Student: The target is the antitoxin HicB from Chromatiales, with this sequence: MNVNCYIYQITWSPEDDAYLGRCVEFPALSWLASTPEEALLGIRQVIADVIADLEINAESIPEPVDKKHYCKAA

The starting minibinder is: MSLEEKIKNLEKAAKYQIREMRKESPEMSPQEILRDMRDMLKLQKRVLRRIVEKDPSYRKMAEEALRFIENQIRELLKDFYSEEEIEEFFRSV

Structure prediction before any mutation:
């Protein structure tokens, strides 16, 4: 699974004094970092780790929700 | 990023997600809240388990992070469920 096909959101969280990385397809995961670049890399990395574990355990992986289907093949 | 950094971030992320859940909870059913907390806890346990598999020396730190995360979830769920239902939730995850 190519994690670049997911929809990421990077926002500033005043309450946490940090940037927040989220992913639409994995709403239960987030990542906090001091820069937007690190927040994006962090959320992508943790999702990649989760996907690797899901694959090892033969569990389903969330499908990208992008209706344009830009990520049709890896 | 280091395994310690991942563990510390999971604690911060859980606090963030529970804080957002409290803001949204007036518009959610108790069942939706429980489902979302189950999904989050399952993913957090998965990440922590993988960290310990890579380096068992992080086991205590991962257990402390899990305890912290579970306590945050428990405090949220107290507003919606009985203690017996909350204990059953943690046994099921």
């Amino acid at each position: 699974m190519n994690v670049n096909c997911y929809i990421y959101q990077i926002t500033w969280s005043p309450e946490d004094d940090a940037y927040l990385g989220r992913c639409v397809e994995f709403p239960a995961l987030s990542w906090l970092a001091s820069t937007p670049e690190e927040a994006l890399l962090g959320i992508r990395q943790v999702i990649a780790d989760v996907i690797a574990d899901l694959e090892i355990n033969a569990e389903s992986i969330p499908e990208p929700v992008d209706k344009k289907h830009y990520c049709k093949a890896a | 990023m280091s395994l310690e950094e991942k563990i510390k971030n999971l604690e911060k992320a859980a606090k963030y997600q529970i804080r957002e859940m409290r803001k949204e909870s007036p518009e959610m059913s108790p069942q939706e809240i429980l489902r979302d907390m189950r999904d989050m806890l399952k993913l957090q346990k998965r990440v922590l388990r993988r960290i310990v598999e890579k380096d068992p020396s992080y086991r205590k730190m991962a257990e402390e992070a899990l305890r912290f995360i579970e306590n945050q979830i428990r405090e949220l769920l107290k507003d919606f469920y009985s203690e017996e239902e909350i204990e059953e939730f943690f046994r099921s995850v």

Tutor: All the structures and binding effects here are computational estimates, which only experiments could confirm.

Student: What happens with N9L and Y16V in the binder?

Tutor: The pair is predicted to be strongly deleterious. In the first helix, N9 lies against the target's W31 and hydrogen-bonds to its L32 backbone, while Y16 covers its L20 and R22. Leucine's side chain cannot make that bond, and valine has less reach. The variant has no reliable modelled placement, so its contacts are unknown. The starting design remains the reference.

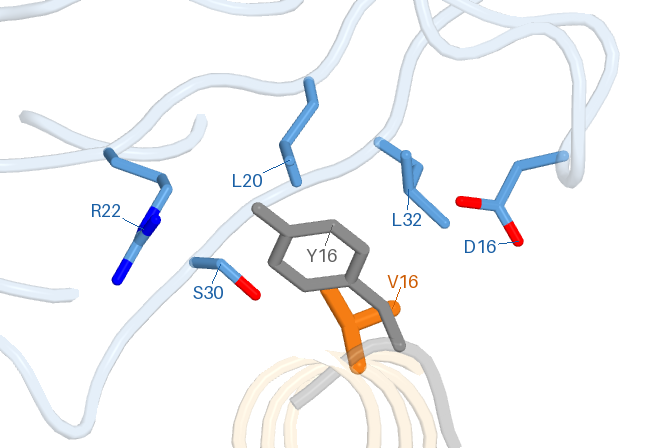
Y16V near target D16, L20 and R22, with the old side chain gray, the new one orange and target residues blue. Each close-up shows one of several predicted models, with close polar atoms joined by dashes; some don't hold up in repeat predictions, and the text doesn't count them.

Student: What about Y16R with R46H?

Tutor: They are predicted to be neutral, so the reference stays. R16 still reaches the target's L20 and meets its D16, but puts a positive charge near its R22. On the binder's second helix, H46 trades salt bridges with target D53 and E59 for a hydrogen bond to D53, while touching target V50 and L54. Gains and losses may cancel.

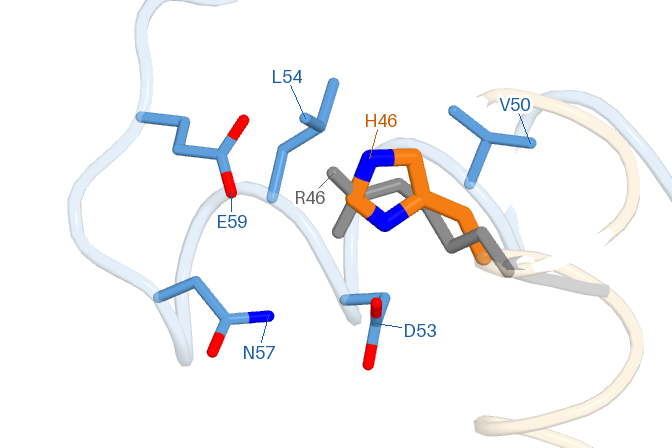
R46H with target V50, D53, L54, N57 and E59.

Student: And N9L with D39E?

Tutor: That variant comes out behind in the prediction and is dropped. L9 keeps contact with the target's W31 but loses the bond to its L32 backbone, while the longer E39 settles against its A28. Both variants containing N9L fare poorly, which suggests the hydrogen bond matters, though neither tests it alone.

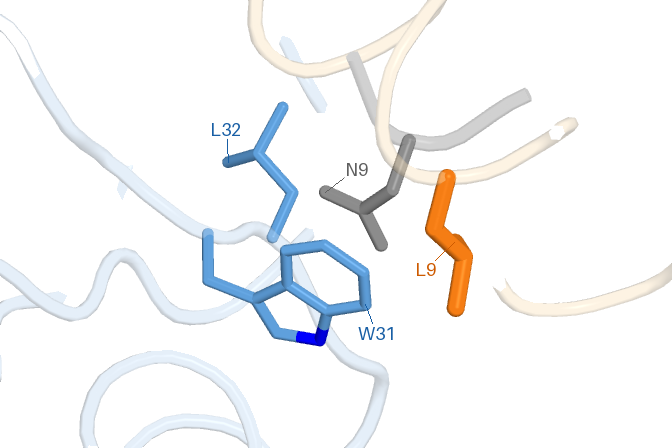
N9L beside target W31 and L32.

Student: How do D39P and R49F fare?

Tutor: They are predicted to be deleterious and are not kept. Binder R49 forms a salt bridge with the target's D53, whereas phenylalanine finds no lasting partner. P39 only grazes target A28, as aspartate does, but proline can distort a helix. Either substitution could be responsible.

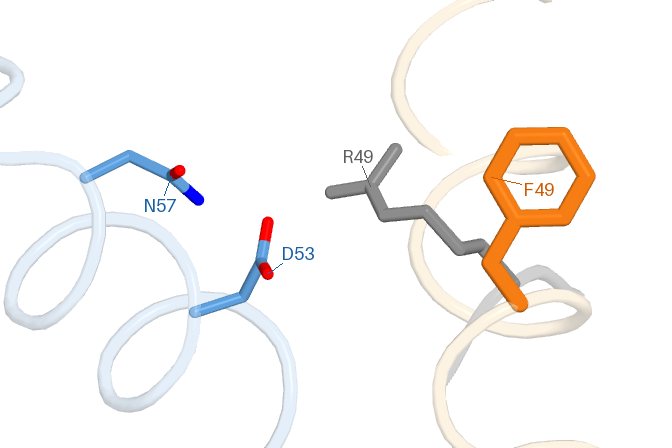
R49F near target D53 and N57.

Student: What do Q44R and R50I do?

Tutor: Together they come out ahead in the prediction, and this variant becomes the reference. Binder Q44 hardly reaches the target's A28, but arginine hydrogen-bonds to that residue's backbone. Binder R50 only brushes the target around D49 and D53, whereas the compact isoleucine rests against D53. Firmer contacts in place of loose ones may explain the gain, though the credit is shared.

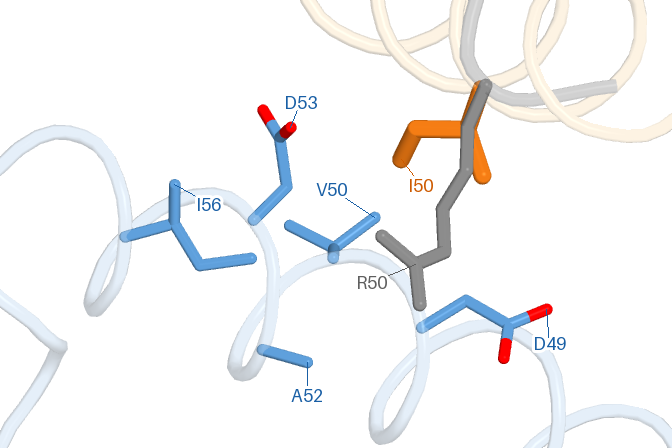
R50I among target D49, V50, A52, D53 and I56.

Student: And if K6V and A13T are added?

Tutor: The prediction is beneficial, making this the new reference. V6 keeps lysine's contact with the target's W31, though it gives up a salt bridge to target D49. Where A13 meets only target S30, the larger threonine also reaches W31 and L32. Fuller coverage of that strand plausibly outweighs the lost bridge and the hydrogen bonds that binder Q17 also loses.

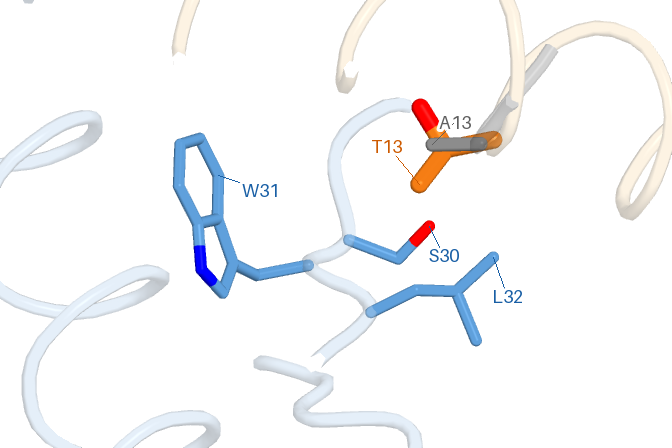
A13T with target S30, W31 and L32.

Student: What comes of M40S with K54E?

Tutor: The predicted effect is neutral, leaving the reference in place. Binder position 40 only skims the target's A28 with either side chain. Reversing the charge at binder position 54 removes a salt bridge to target D49, so that bridge seems dispensable.

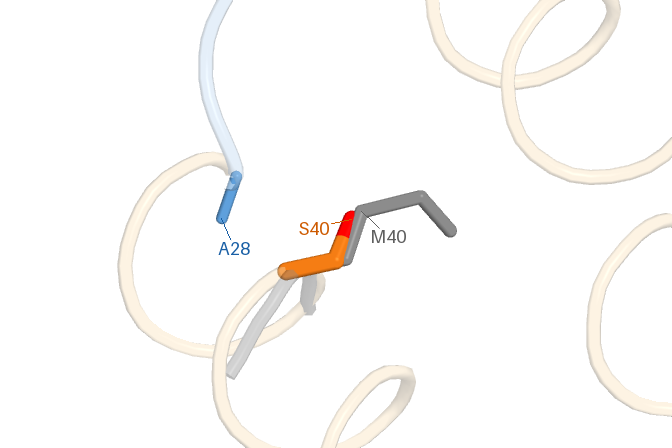
M40S near target A28.

Student: How about V6T and E20H?

Tutor: They come out level in the prediction and are not adopted. Threonine is shaped much like valine and still meets the target's W31. H20 removes a negative charge near target E15, but gains no stable contact, and binder R19 loses its bridge to E15. Any relief from repulsion may be offset.

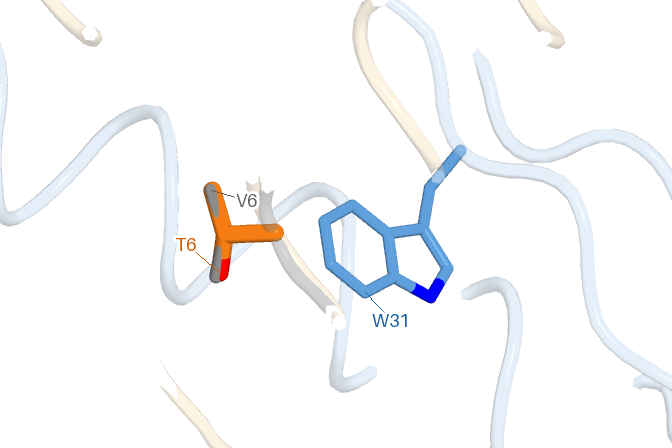
V6T beside target W31.

Student: What about Y16F and K54Q?

Tutor: These are predicted to be neutral, so the reference holds. Phenylalanine lies against the target's L20 as tyrosine does, suggesting that the hydroxyl adds little. Q54 gives up the bridge to target D49, again without evident cost.

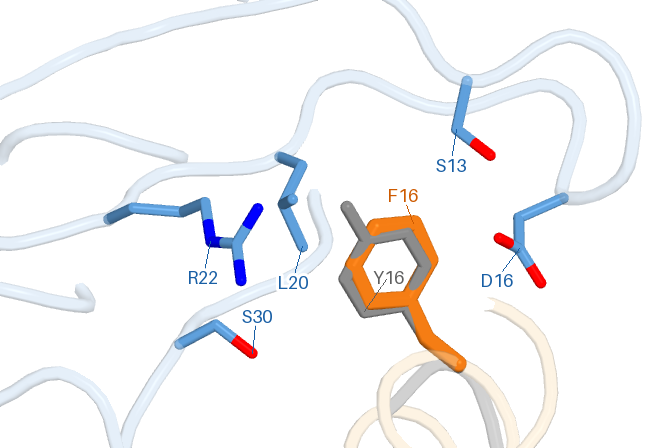
Y16F with target S13, D16, L20, R22 and S30.

Student: What happens with L43W and I50V?

Tutor: The prediction shows no real change, and neither is kept. Binder L43 sits against the target's A28, L29 and V50, and tryptophan extends this to its F26 and L54. The smaller valine still meets target D53. However, binder R46 loses contact with target L54, and binder V47 with target V46, so the big ring may simply redistribute the packing.

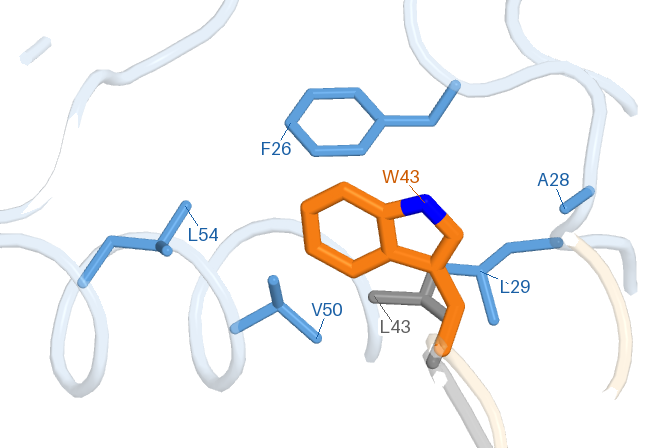
L43W among target F26, A28, L29, V50 and L54.

Student: And M1E with E5Q, at the binder's N-terminus?

Tutor: Neutral is the prediction, with the reference unchanged. M1 lies across the target's W31, G42 and Q45, and glutamate loses those contacts. Position 5 is only at the fringe of W31 in either form. The binder's tip apparently contributes little.

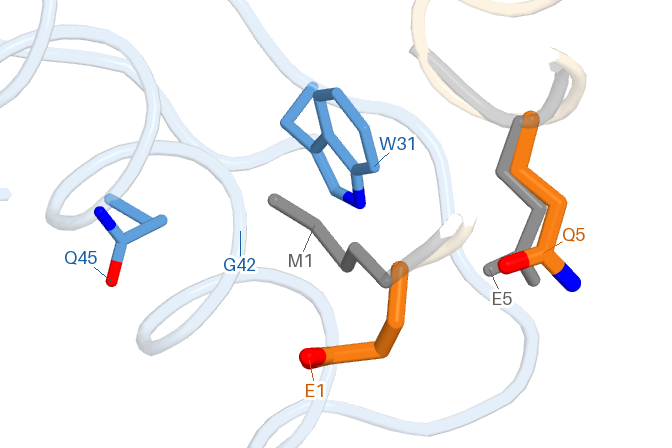
M1E and E5Q near target W31, G42 and Q45.

Student: How does R44M with V47H turn out?

Tutor: It falls far behind in the prediction and is discarded. M44 loses the bond to the target's A28 backbone and finds nothing to replace it. H47 still touches target V46, but puts a larger, polar ring where valine makes a hydrophobic contact. That mismatch could be costly, although the pair does not isolate it.

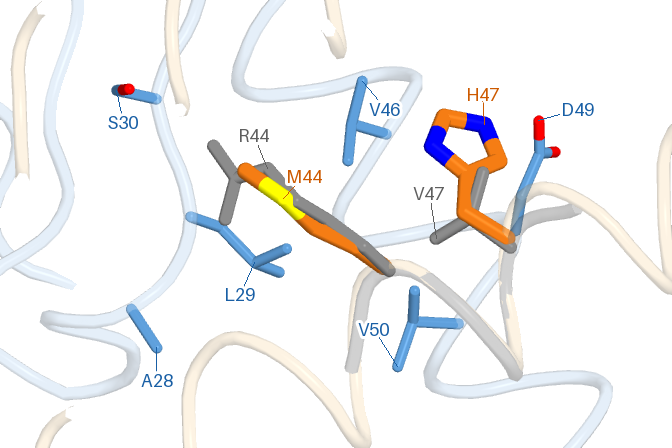
V47H and R44M with target A28, L29, S30, V46, D49 and V50.

Student: What do M40W and R46L give?

Tutor: A predicted deleterious effect, so the reference stands. W40 gains contact with the target's A28. Leucine at binder position 46, however, loses the salt bridges to target D53 and E59 and scarcely reaches its L54. Since the tolerated histidine keeps a hydrogen bond to D53, a polar group may be needed here, though W40 could also be at fault.

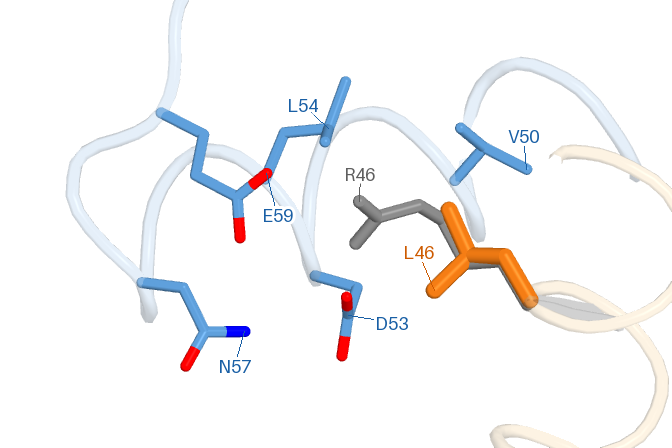
R46L with target V50, D53, L54, N57 and E59.

Student: What about E5N and Y16H?

Tutor: This variant is predicted to be neutral and is not carried forward. N5 stays marginal to the target's W31. H16 maintains contact with target L20 and adds a hydrogen bond to its D16, without apparent benefit. Reaching L20 is what all the tolerated side chains here share.

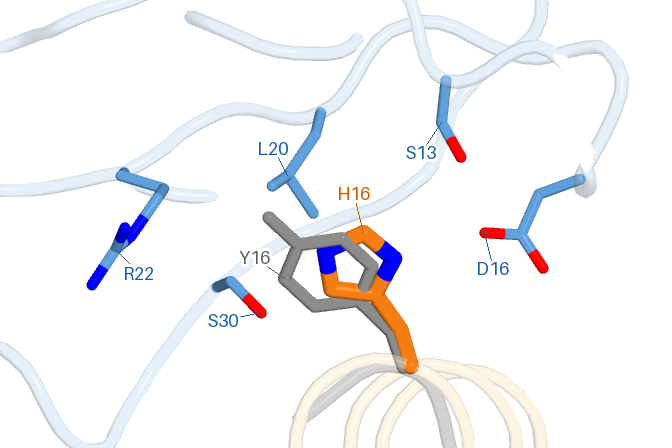
Y16H with target S13, D16, L20, R22 and S30.

Student: And R44Y with K54R?

Tutor: They finish even with the reference in the prediction, so it stays. R54 preserves the bridge to the target's D49. Y44 exchanges the bond to the target's A28 backbone for contact with its L29. That bond therefore looks replaceable, which casts more suspicion on V47H in the earlier pair.

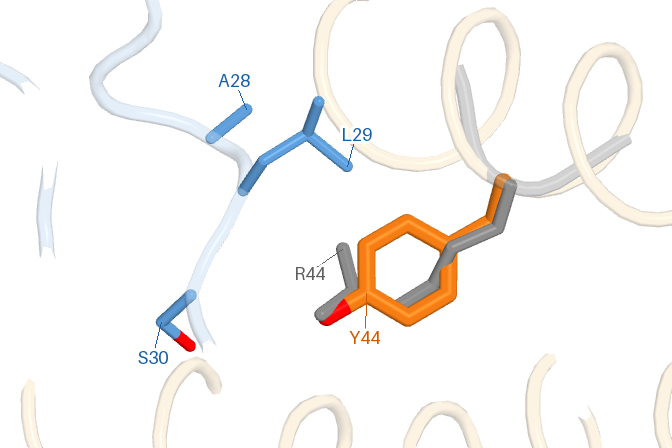
R44Y near target A28, L29 and S30.

Student: What is the effect of R46K and I50H?

Tutor: The prediction is strongly deleterious, and the variant is set aside. K46 retains arginine's bridges to the target's D53 and E59 and its contact with L54. H50 shifts from target D53 to D49, while binder K54 loses its bridge and binder L43 leaves target A28. Histidine is the likelier cause, perhaps fitting poorly where isoleucine or valine fits, but these contacts do not fully explain so large a drop.

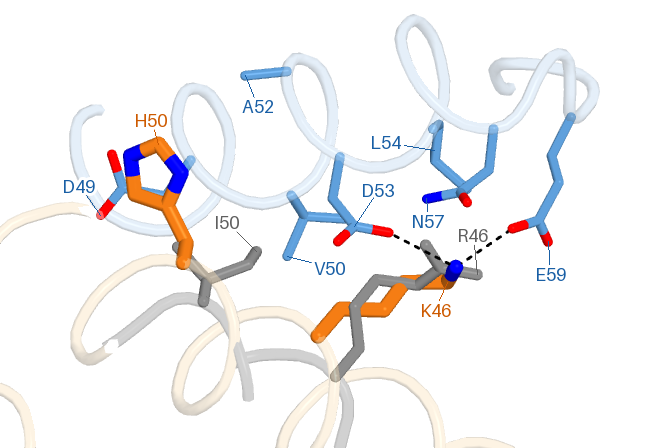
R46K and I50H with target D49, V50, D53, L54 and E59.

Student: How do M1K and V6I do?

Tutor: They are predicted to be neutral, and the reference is retained. K1 still touches the target's W31 and Q45, adding a salt bridge to its E38 and a hydrogen bond from the binder's backbone to Q45. I6 meets W31 as valine does. Extra bonds at a probably mobile terminus seem to count for little.

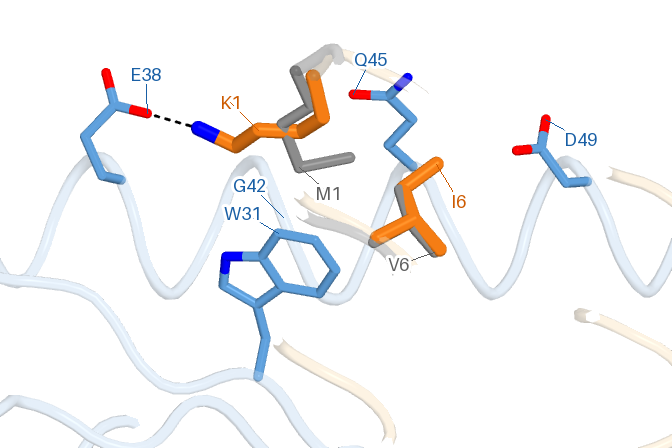
M1K and V6I with target W31, E38, G42, Q45 and D49.

Student: Which design is best overall?

Tutor: The one carrying K6V, A13T, Q44R and R50I, which comes out far ahead of the start in the prediction, with a confidently modelled interface. Its sequence is: MSLEEVIKNLEKTAKYQIREMRKESPEMSPQEILRDMRDMLKLRKRVLRIIVEKDPSYRKMAEEALRFIENQIRELLKDFYSEEEIEEFFRSV

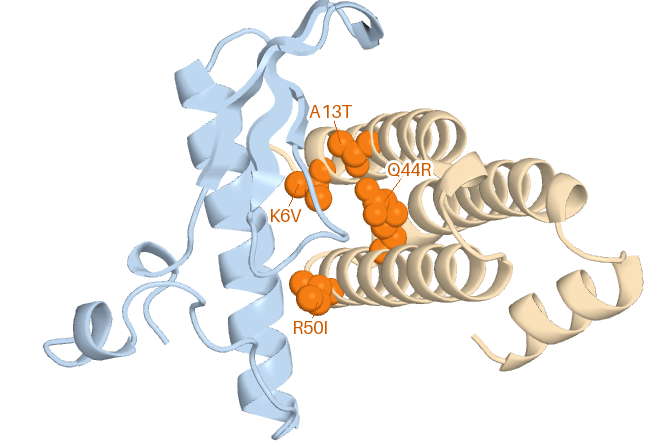
The final complex, with the target pale blue, the binder pale orange and side chains that differ from the start as orange spheres.

Student: So what does this target want from a binder?

Tutor: Substitutions come in pairs here, so individual roles are inferences. On the binder's first helix, the predictions favor close coverage of the target's S30 to L32: a branched side chain at 6, threonine at 13, and asparagine at 9 to bond with the backbone. Position 16 suits a ring or long side chain that reaches target L20. Binder R19 and K23 complement the acidic patch at target E15 and D16, although neither is varied.

On the second helix, the predictions favor hydrophobic side chains at 43 and 47, facing the target's L29, V46 and V50, and isoleucine or valine at 50. Arginine or tyrosine at 44 can engage the target's A28 and L29 loop. Arginines at 46 and 49 suit its acidic D53, with R46 also reaching E59. Binder positions 1, 5 and 54 look permissive.

The predictions argue against histidine at 47 or 50, proline at 39, valine at 16, and hydrophobic replacements for the polar side chains at 9, 46 and 49.